User: The target is a MIP18 family-like domain-containing protein from a Rickettsiales bacterium: MIDAQLNATLDDITDHQETRLEYINHITEKLKTCYDPEISTDIYTLGLIYDVKVTEARHVFVLQTLTSAFCPAVDDIVNGVKMAVESIPGLKCTVRVTMTPMWTRDMIDPEIRELMGL

The starting design is a 70-residue minibinder: GSLMEYAWELLMRLLRMIDAGEDSEEVFDEFLELMEELEEDEDLSEQDRRFVRELREVVREFLREVRRRQ

Predicted structure:
Amino acid sequence: MIDAQLNATLDDITDHQETRLEYINHITEKLKTCYDPEISTDIYTLGLIYDVKVTEARHVFVLQTLTSAFCPAVDDIVNGVKMAVESIPGLKCTVRVTMTPMWTRDMIDPEIRELMGL
Amino acid sequence: GSLMEYAWELLMRLLRMIDAGEDSEEVFDEFLELMEELEEDEDLSEQDRRFVRELREVVREFLREVRRRQ
């Protein structure tokens, strides 16, 4: 999840931020089409996306994690994220995988976690 | 924390400088030197190593763009 809410100041929002918000919204919708192979829920709802940055040059940097350090599908997940973001015209995407902080099920929205029986 | 987390923070600083039109050449040089150091780090995961290789090429492209603006 992008934490733009309290990290953005009024100064940061004023001039270029409307276009970036539109891209961030589009990127978020695309990330919701990327699914975790083990939990069968999209990686955005699972809380696996730690940060998304969009530059003026329309390059997108995604910081993500995995549900397990030993995920055998990591390359497929990463490529899926890259392809999903790049389906938005004019964007290029670079993905970083981190295990810091380690993902836990508490990072899922509590209401959705309850629906999943977790 | 790690050298990779420092690299991520330095990248974010570089991107803000580019967007603001600030003189970023020294920060570009520092960043590229850091990428070379990371590529030689035996303890990097394969994912981090792939990220470093891709990032170096992306940042070189940004530098070419900045230089064209003179």

Where do they meet?

Advisor: The binder's first and third helices lie against target strands carrying K53, T55, H59, F61, L63, T94 and R96. Nearby target helices contribute R20, V74, D75 and K82. The structures are predictions, and every binding outcome is calculated from them, not measured.

User: What does the binder mutation E54L do?

Advisor: E54, in helix 3, forms a salt bridge with target K82, and both hydrogen-bonds to and packs against target T94. The variant is predicted to bind worse, with no reliable placement on the target. Leucine can make neither polar bond, which probably explains the loss.

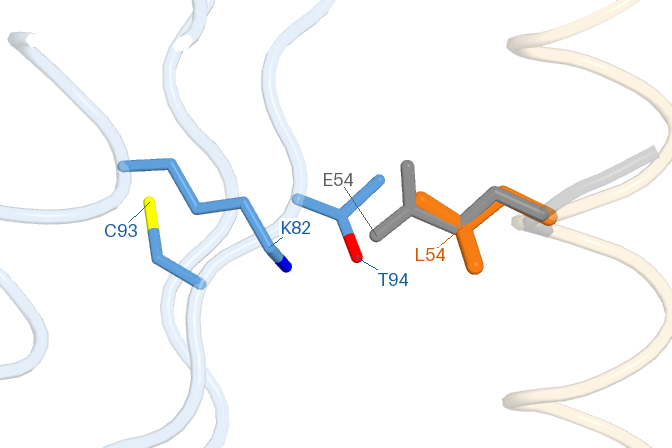
E54L laid onto the earlier design's pose near K82, C93 and T94, with the old side chain gray, the new one orange and target residues blue. Each close-up shows one of several predicted models, with close polar atoms joined by dashes; the description keeps to bonds found in a majority of the models.

User: Next door, L55 rests on target F61. What about L55Y?

Advisor: It is predicted to impair binding, and the binder's position becomes uncertain. Tyrosine's bulky ring may not fit the available space.

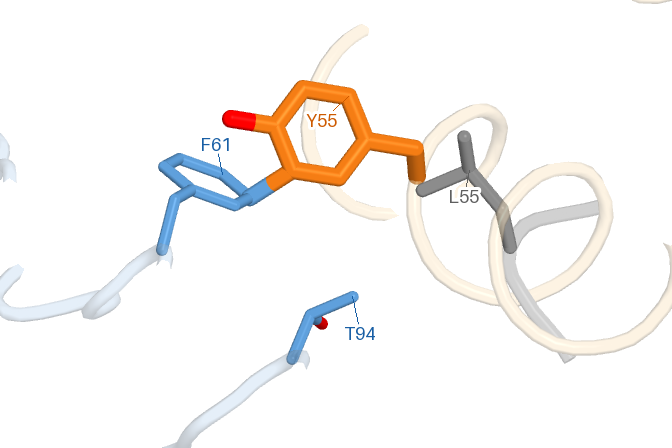
L55Y with target F61 and T94.

User: And E54M, at the glutamate that bonds to target K82 and T94?

Advisor: This is a predicted loss, without a dependable bound structure. Methionine is long and flexible but uncharged, so reach alone seems unable to replace the carboxylate.

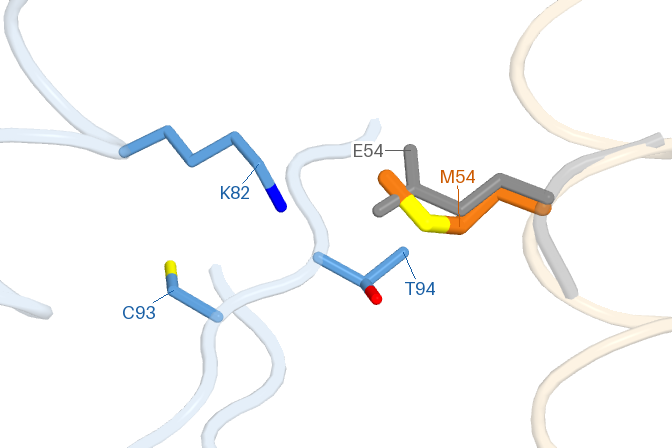
E54M laid onto the earlier design's pose, with target K82, C93 and T94.

User: What happens with L11V in helix 1?

Advisor: L11 packs against target F61. Valine is predicted to diminish binding, and no clear docking emerges. It may be too short to reach the ring, and its branching near the backbone suits a helix less well.

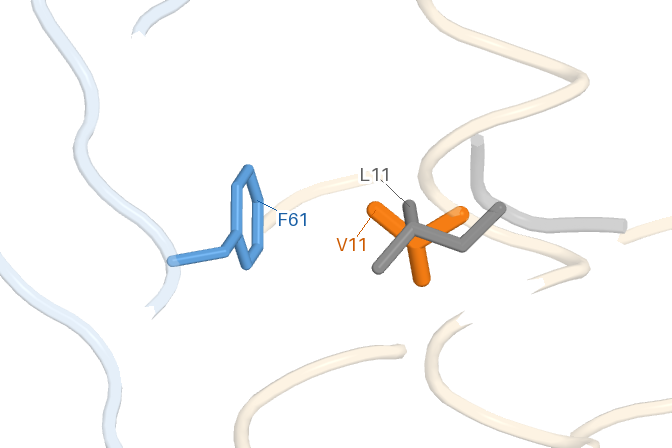
L11V laid onto the earlier design's pose, with target F61.

User: E5, also in helix 1, only grazes target R96 and T100. How does E5D fare?

Advisor: It is predicted to improve binding. D5 forms a salt bridge with R96, apparently because the shorter side chain holds the same negative charge in a better place. This variant becomes the working design, the basis for further mutations and comparisons.

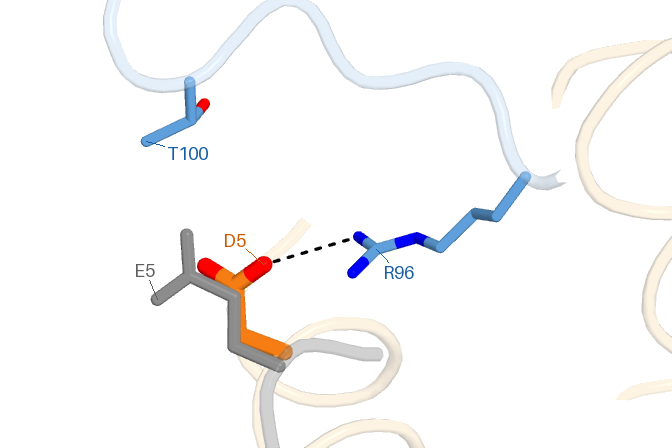
E5D with target R96 and T100.

User: What about V58G?

Advisor: V58, in helix 3, sits against target H59 and F61. The predicted loss is large, and the complex has no trustworthy arrangement. Glycine removes the packing side chain and tends to loosen helices, and either could contribute.

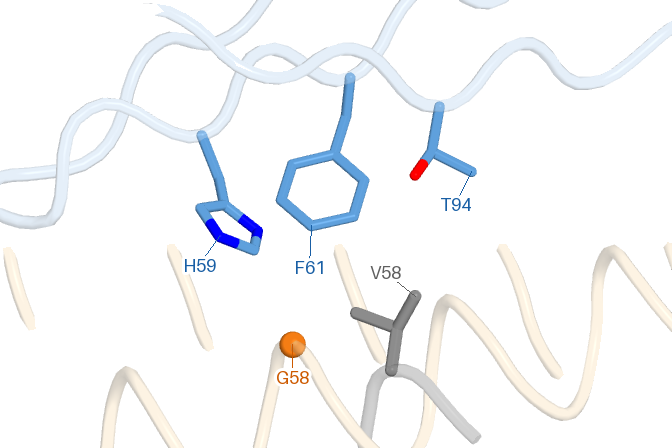
V58G with target H59, F61 and T94.

User: The binder's own L63, in helix 3, has no lasting contact with the target. Does L63R matter?

Advisor: It is predicted to boost binding greatly, and it joins E5D in the working design. R63 makes no consistent target contact either, so the contacts do not explain the gain.

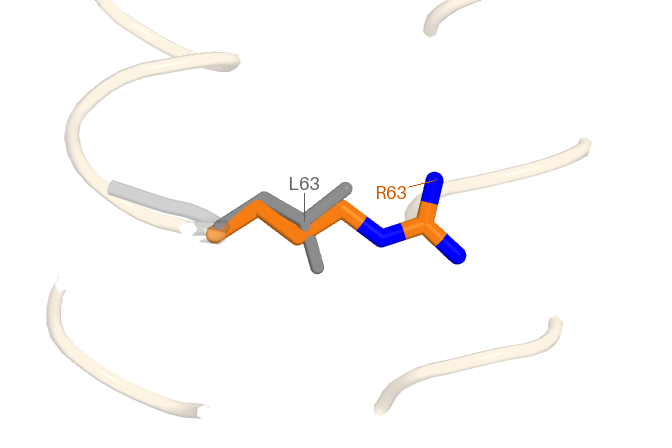
Binder mutation L63R, with no target residue near enough to draw.

User: Back at the valine against target H59 and F61, what does V58I do?

Advisor: The variant is predicted to bind far worse. I58 keeps H59 but loses F61, while binder L15 and D19 pick up packing and a salt bridge, respectively, with target K53. The extra methyl group may shift how the helices sit. Taken with glycine, this suggests a close fit around valine.

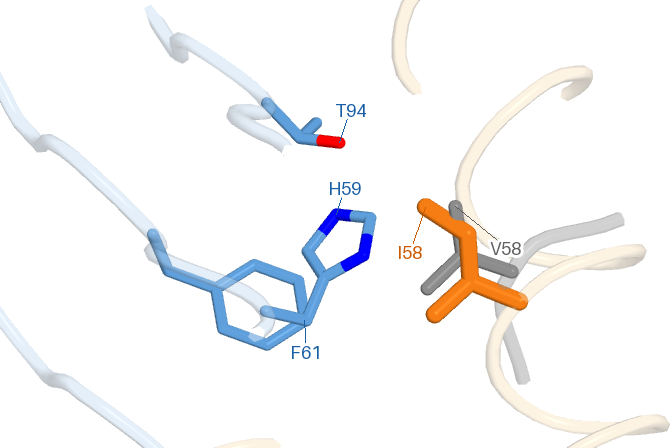
V58I with target H59, F61 and T94.

User: And E46R?

Advisor: E46, near the start of helix 3, has no regular partner on the target. Arginine brings a predicted gain. R46 forms a salt bridge with target D75, and binder R50 gains a hydrogen bond to target N79. A long, positive side chain plausibly suits this acidic spot better than a negative one. The working design now carries E5D+L63R+E46R.

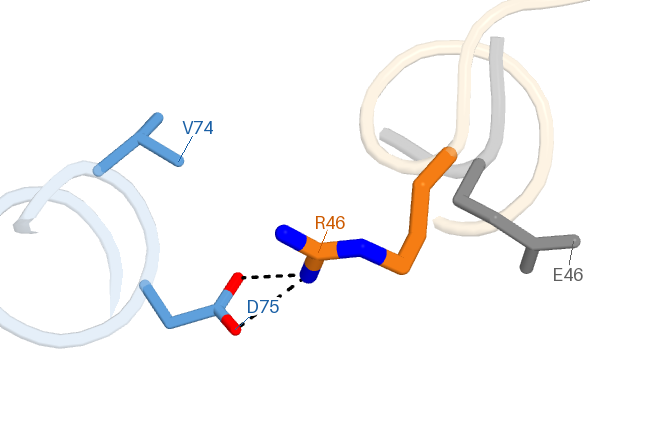
E46R with target V74 and D75.

User: What about reversing the charge with E54K?

Advisor: E54 still pairs with target K82 and bonds to T94. Lysine is predicted to impair binding severely, leaving the binding mode unresolved. It removes the salt bridge and would put a positive charge near K82, probably adding repulsion.

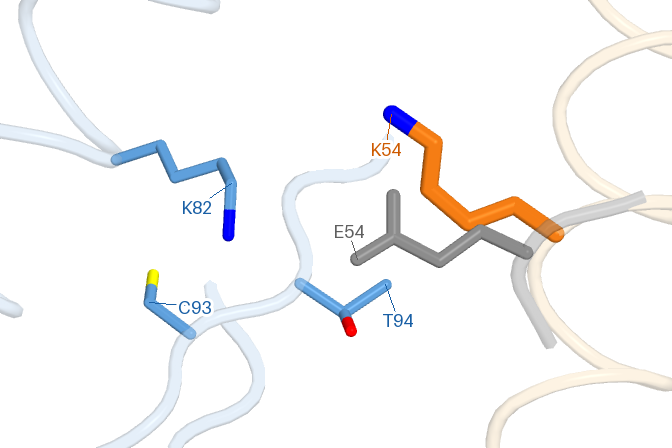
E54K with target K82, C93 and T94.

User: E40, in helix 2, has no stable target contact. What does E40A change?

Advisor: Predicted binding is about the same. Alanine also stays out of the interface, so this charge seems dispensable. The mutation is not kept.

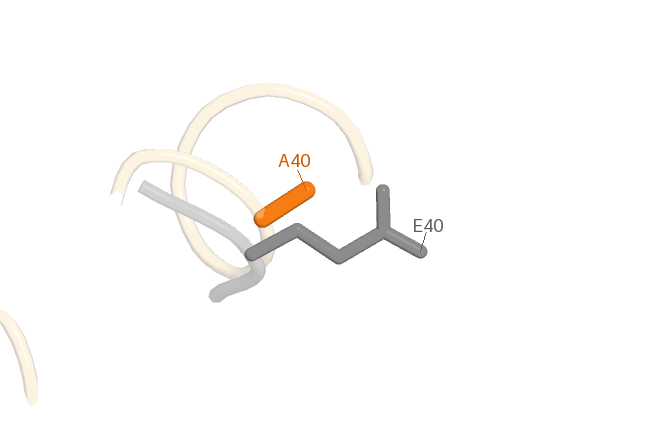
E40A, with no target residue within drawing range.

User: And L3E, near the start of helix 1?

Advisor: L3 does not reliably touch the target. The variant is predicted to bind about as well as the working design, which stays as it is. E3 finds no steady partner, so the added charge presumably has little to act on.

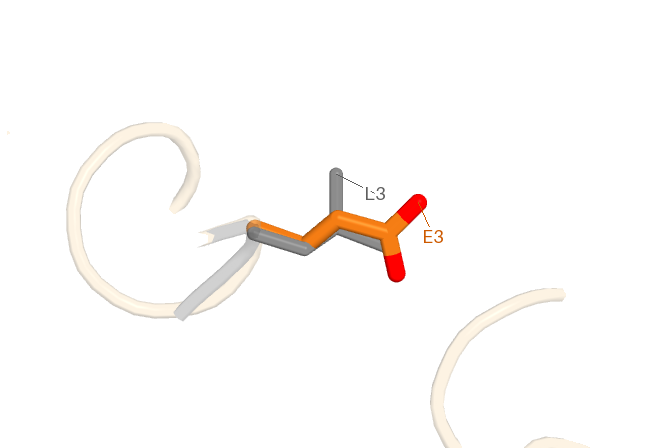
L3E, with no target residue close enough to show.

User: L32, in helix 2, also lacks a persistent target contact. How does L32F do?

Advisor: It leaves predicted binding essentially level and is not adopted. The ring adds no regular contact, consistent with helix 2 supporting the fold from outside the interface.

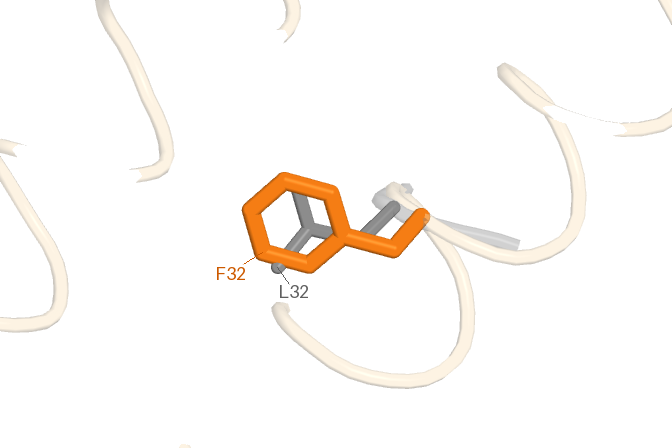
L32F, with no target residue near enough to appear.

User: What about L15I?

Advisor: L15, in helix 1, packs against target T55 and F61. There is no appreciable predicted change, so leucine stays. I15 touches the same residues, suggesting that a hydrophobic side chain of equal size can fill this space despite different branching.

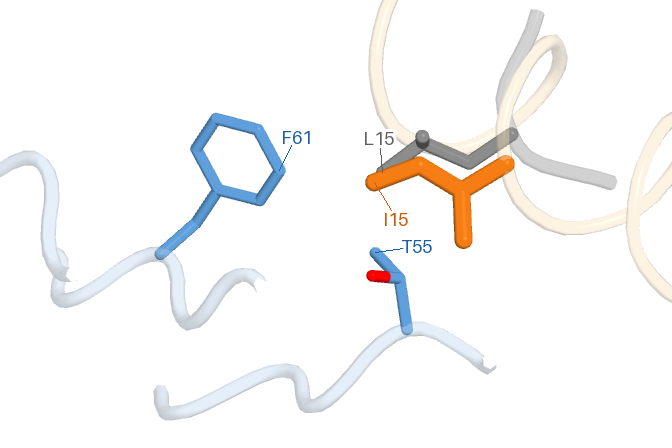
L15I with target T55 and F61.

User: E54T puts a small polar residue in place of the glutamate contacting target K82 and T94. What follows?

Advisor: A large predicted loss. T54 only brushes T94, the K82 salt bridge is gone, and binder R50 loses its hydrogen bond to target N79. Polarity alone seems insufficient. Leucine, methionine, lysine and threonine all lack the negative charge, which points to the carboxylate as the important feature.

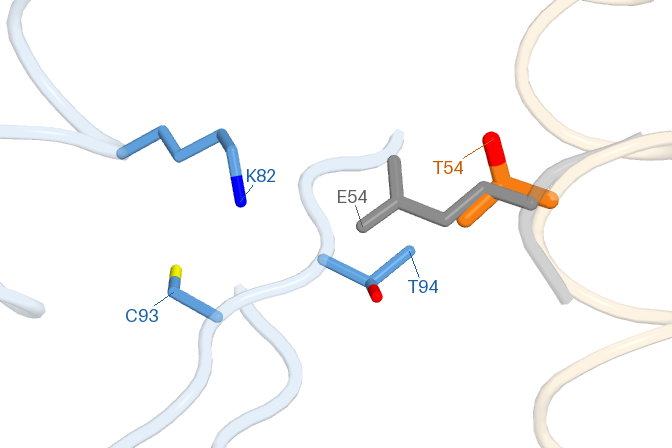
E54T with target K82, C93 and T94.

User: And L15A, at the leucine lying on target T55 and F61?

Advisor: It is predicted to diminish binding sharply. A15 scarcely reaches T55 and no longer packs on F61. Binder M12 now touches F61, but binder E54 loses its contacts with target K82 and T94. Since isoleucine is tolerated, hydrophobic bulk here probably helps seat the whole binder, including helix 3.

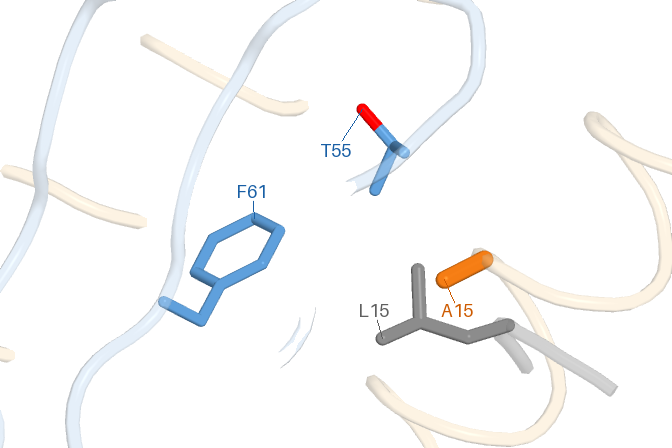
L15A with target T55 and F61.

User: What does M4G do?

Advisor: M4, in helix 1, makes only glancing contact with target R96. Predicted binding barely differs, though the contacts rearrange. The backbones of G4 and G1 hydrogen-bond to R96, D5 hydrogen-bonds to target T98, and W8 packs against target V62. Meanwhile binder Q47, R50 and F51 lose contacts with target V97, N79 and V95, respectively. The gains and losses may cancel, and the working design keeps M4.

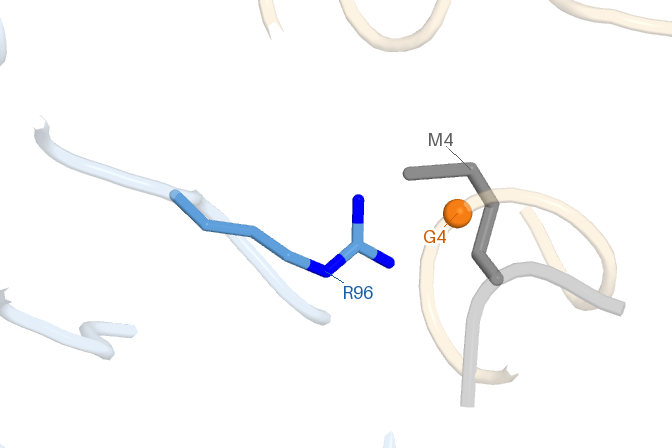
M4G with target R96.

User: W8, in helix 1, lies against target F61, L63 and R96. How about W8L?

Advisor: The variant is predicted to bind much worse, and its position on the target cannot be pinned down. Leucine is hydrophobic too, but probably cannot cover the surface spanned by tryptophan's broad, flat rings.

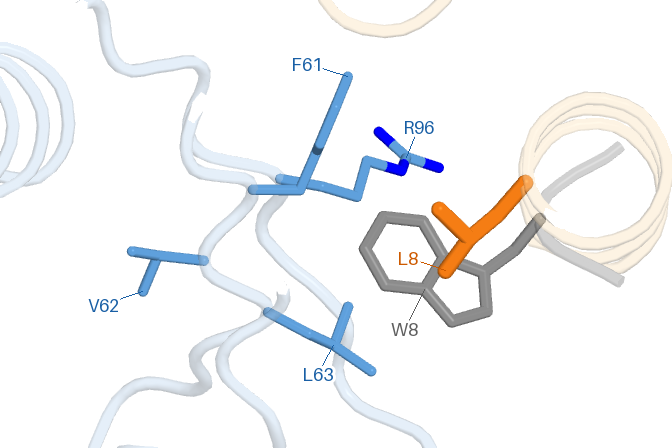
W8L with target F61, V62, L63 and R96.

User: And L55A, in helix 3?

Advisor: L55 packs against target F61. Alanine is predicted to improve binding and enters the working design. A55 has no steady target contact itself, while binder F62 gains packing against target T55 and binder F51 loses it against target V95. Given the predicted loss with tyrosine, less bulk here may let the neighboring side chains settle better.

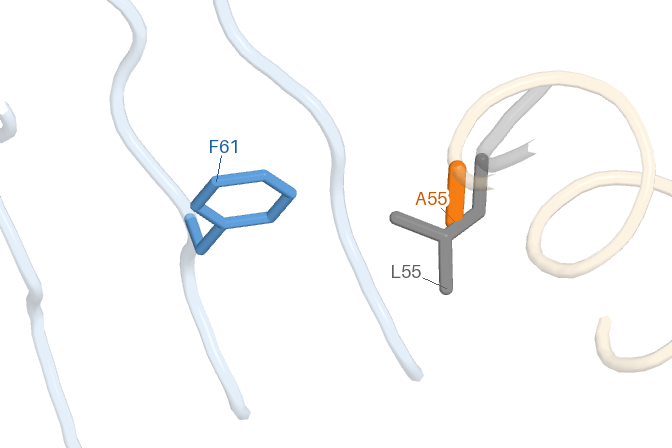
L55A with target F61.

User: Which design comes out best overall?

Advisor: The one carrying E5D+E46R+L55A+L63R. It is predicted to bind far better than the start, and its modelled interface is confident.

Its sequence is: GSLMDYAWELLMRLLRMIDAGEDSEEVFDEFLELMEELEEDEDLSRQDRRFVREAREVVREFRREVRRRQ

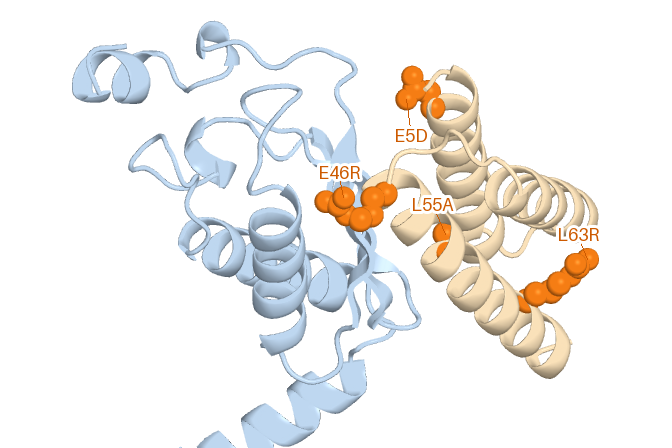
The final complex, with the target pale blue, the binder pale orange and side chains that differ from the start as orange spheres.

User: What does this target want from a binder?

Advisor: The predictions favor close hydrophobic packing on the target's strands, around F61. On the binder, that means a broad aromatic at position 8, leucine at 11, leucine or isoleucine at 15, valine against target H59 at 58, and a small residue at 55. Binder M12, F51 and F62 also pack there, though no variant tests them.

Around that patch, they favor complementary charges: binder E54 for target K82 and T94, D5 for target R96, and R46 for target D75. Binder D19 and R69 pair with target R20 and E56 in the final model but are untested. R63 is favored for reasons the contacts leave open, while the mutations at binder positions 3, 4, 32 and 40 make little predicted difference.

The changes to avoid, by these predictions, are removing or reversing the charge at binder position 54, shrinking 8, 11 or 15, putting a large ring at 55, and moving either up or down in size from valine at 58.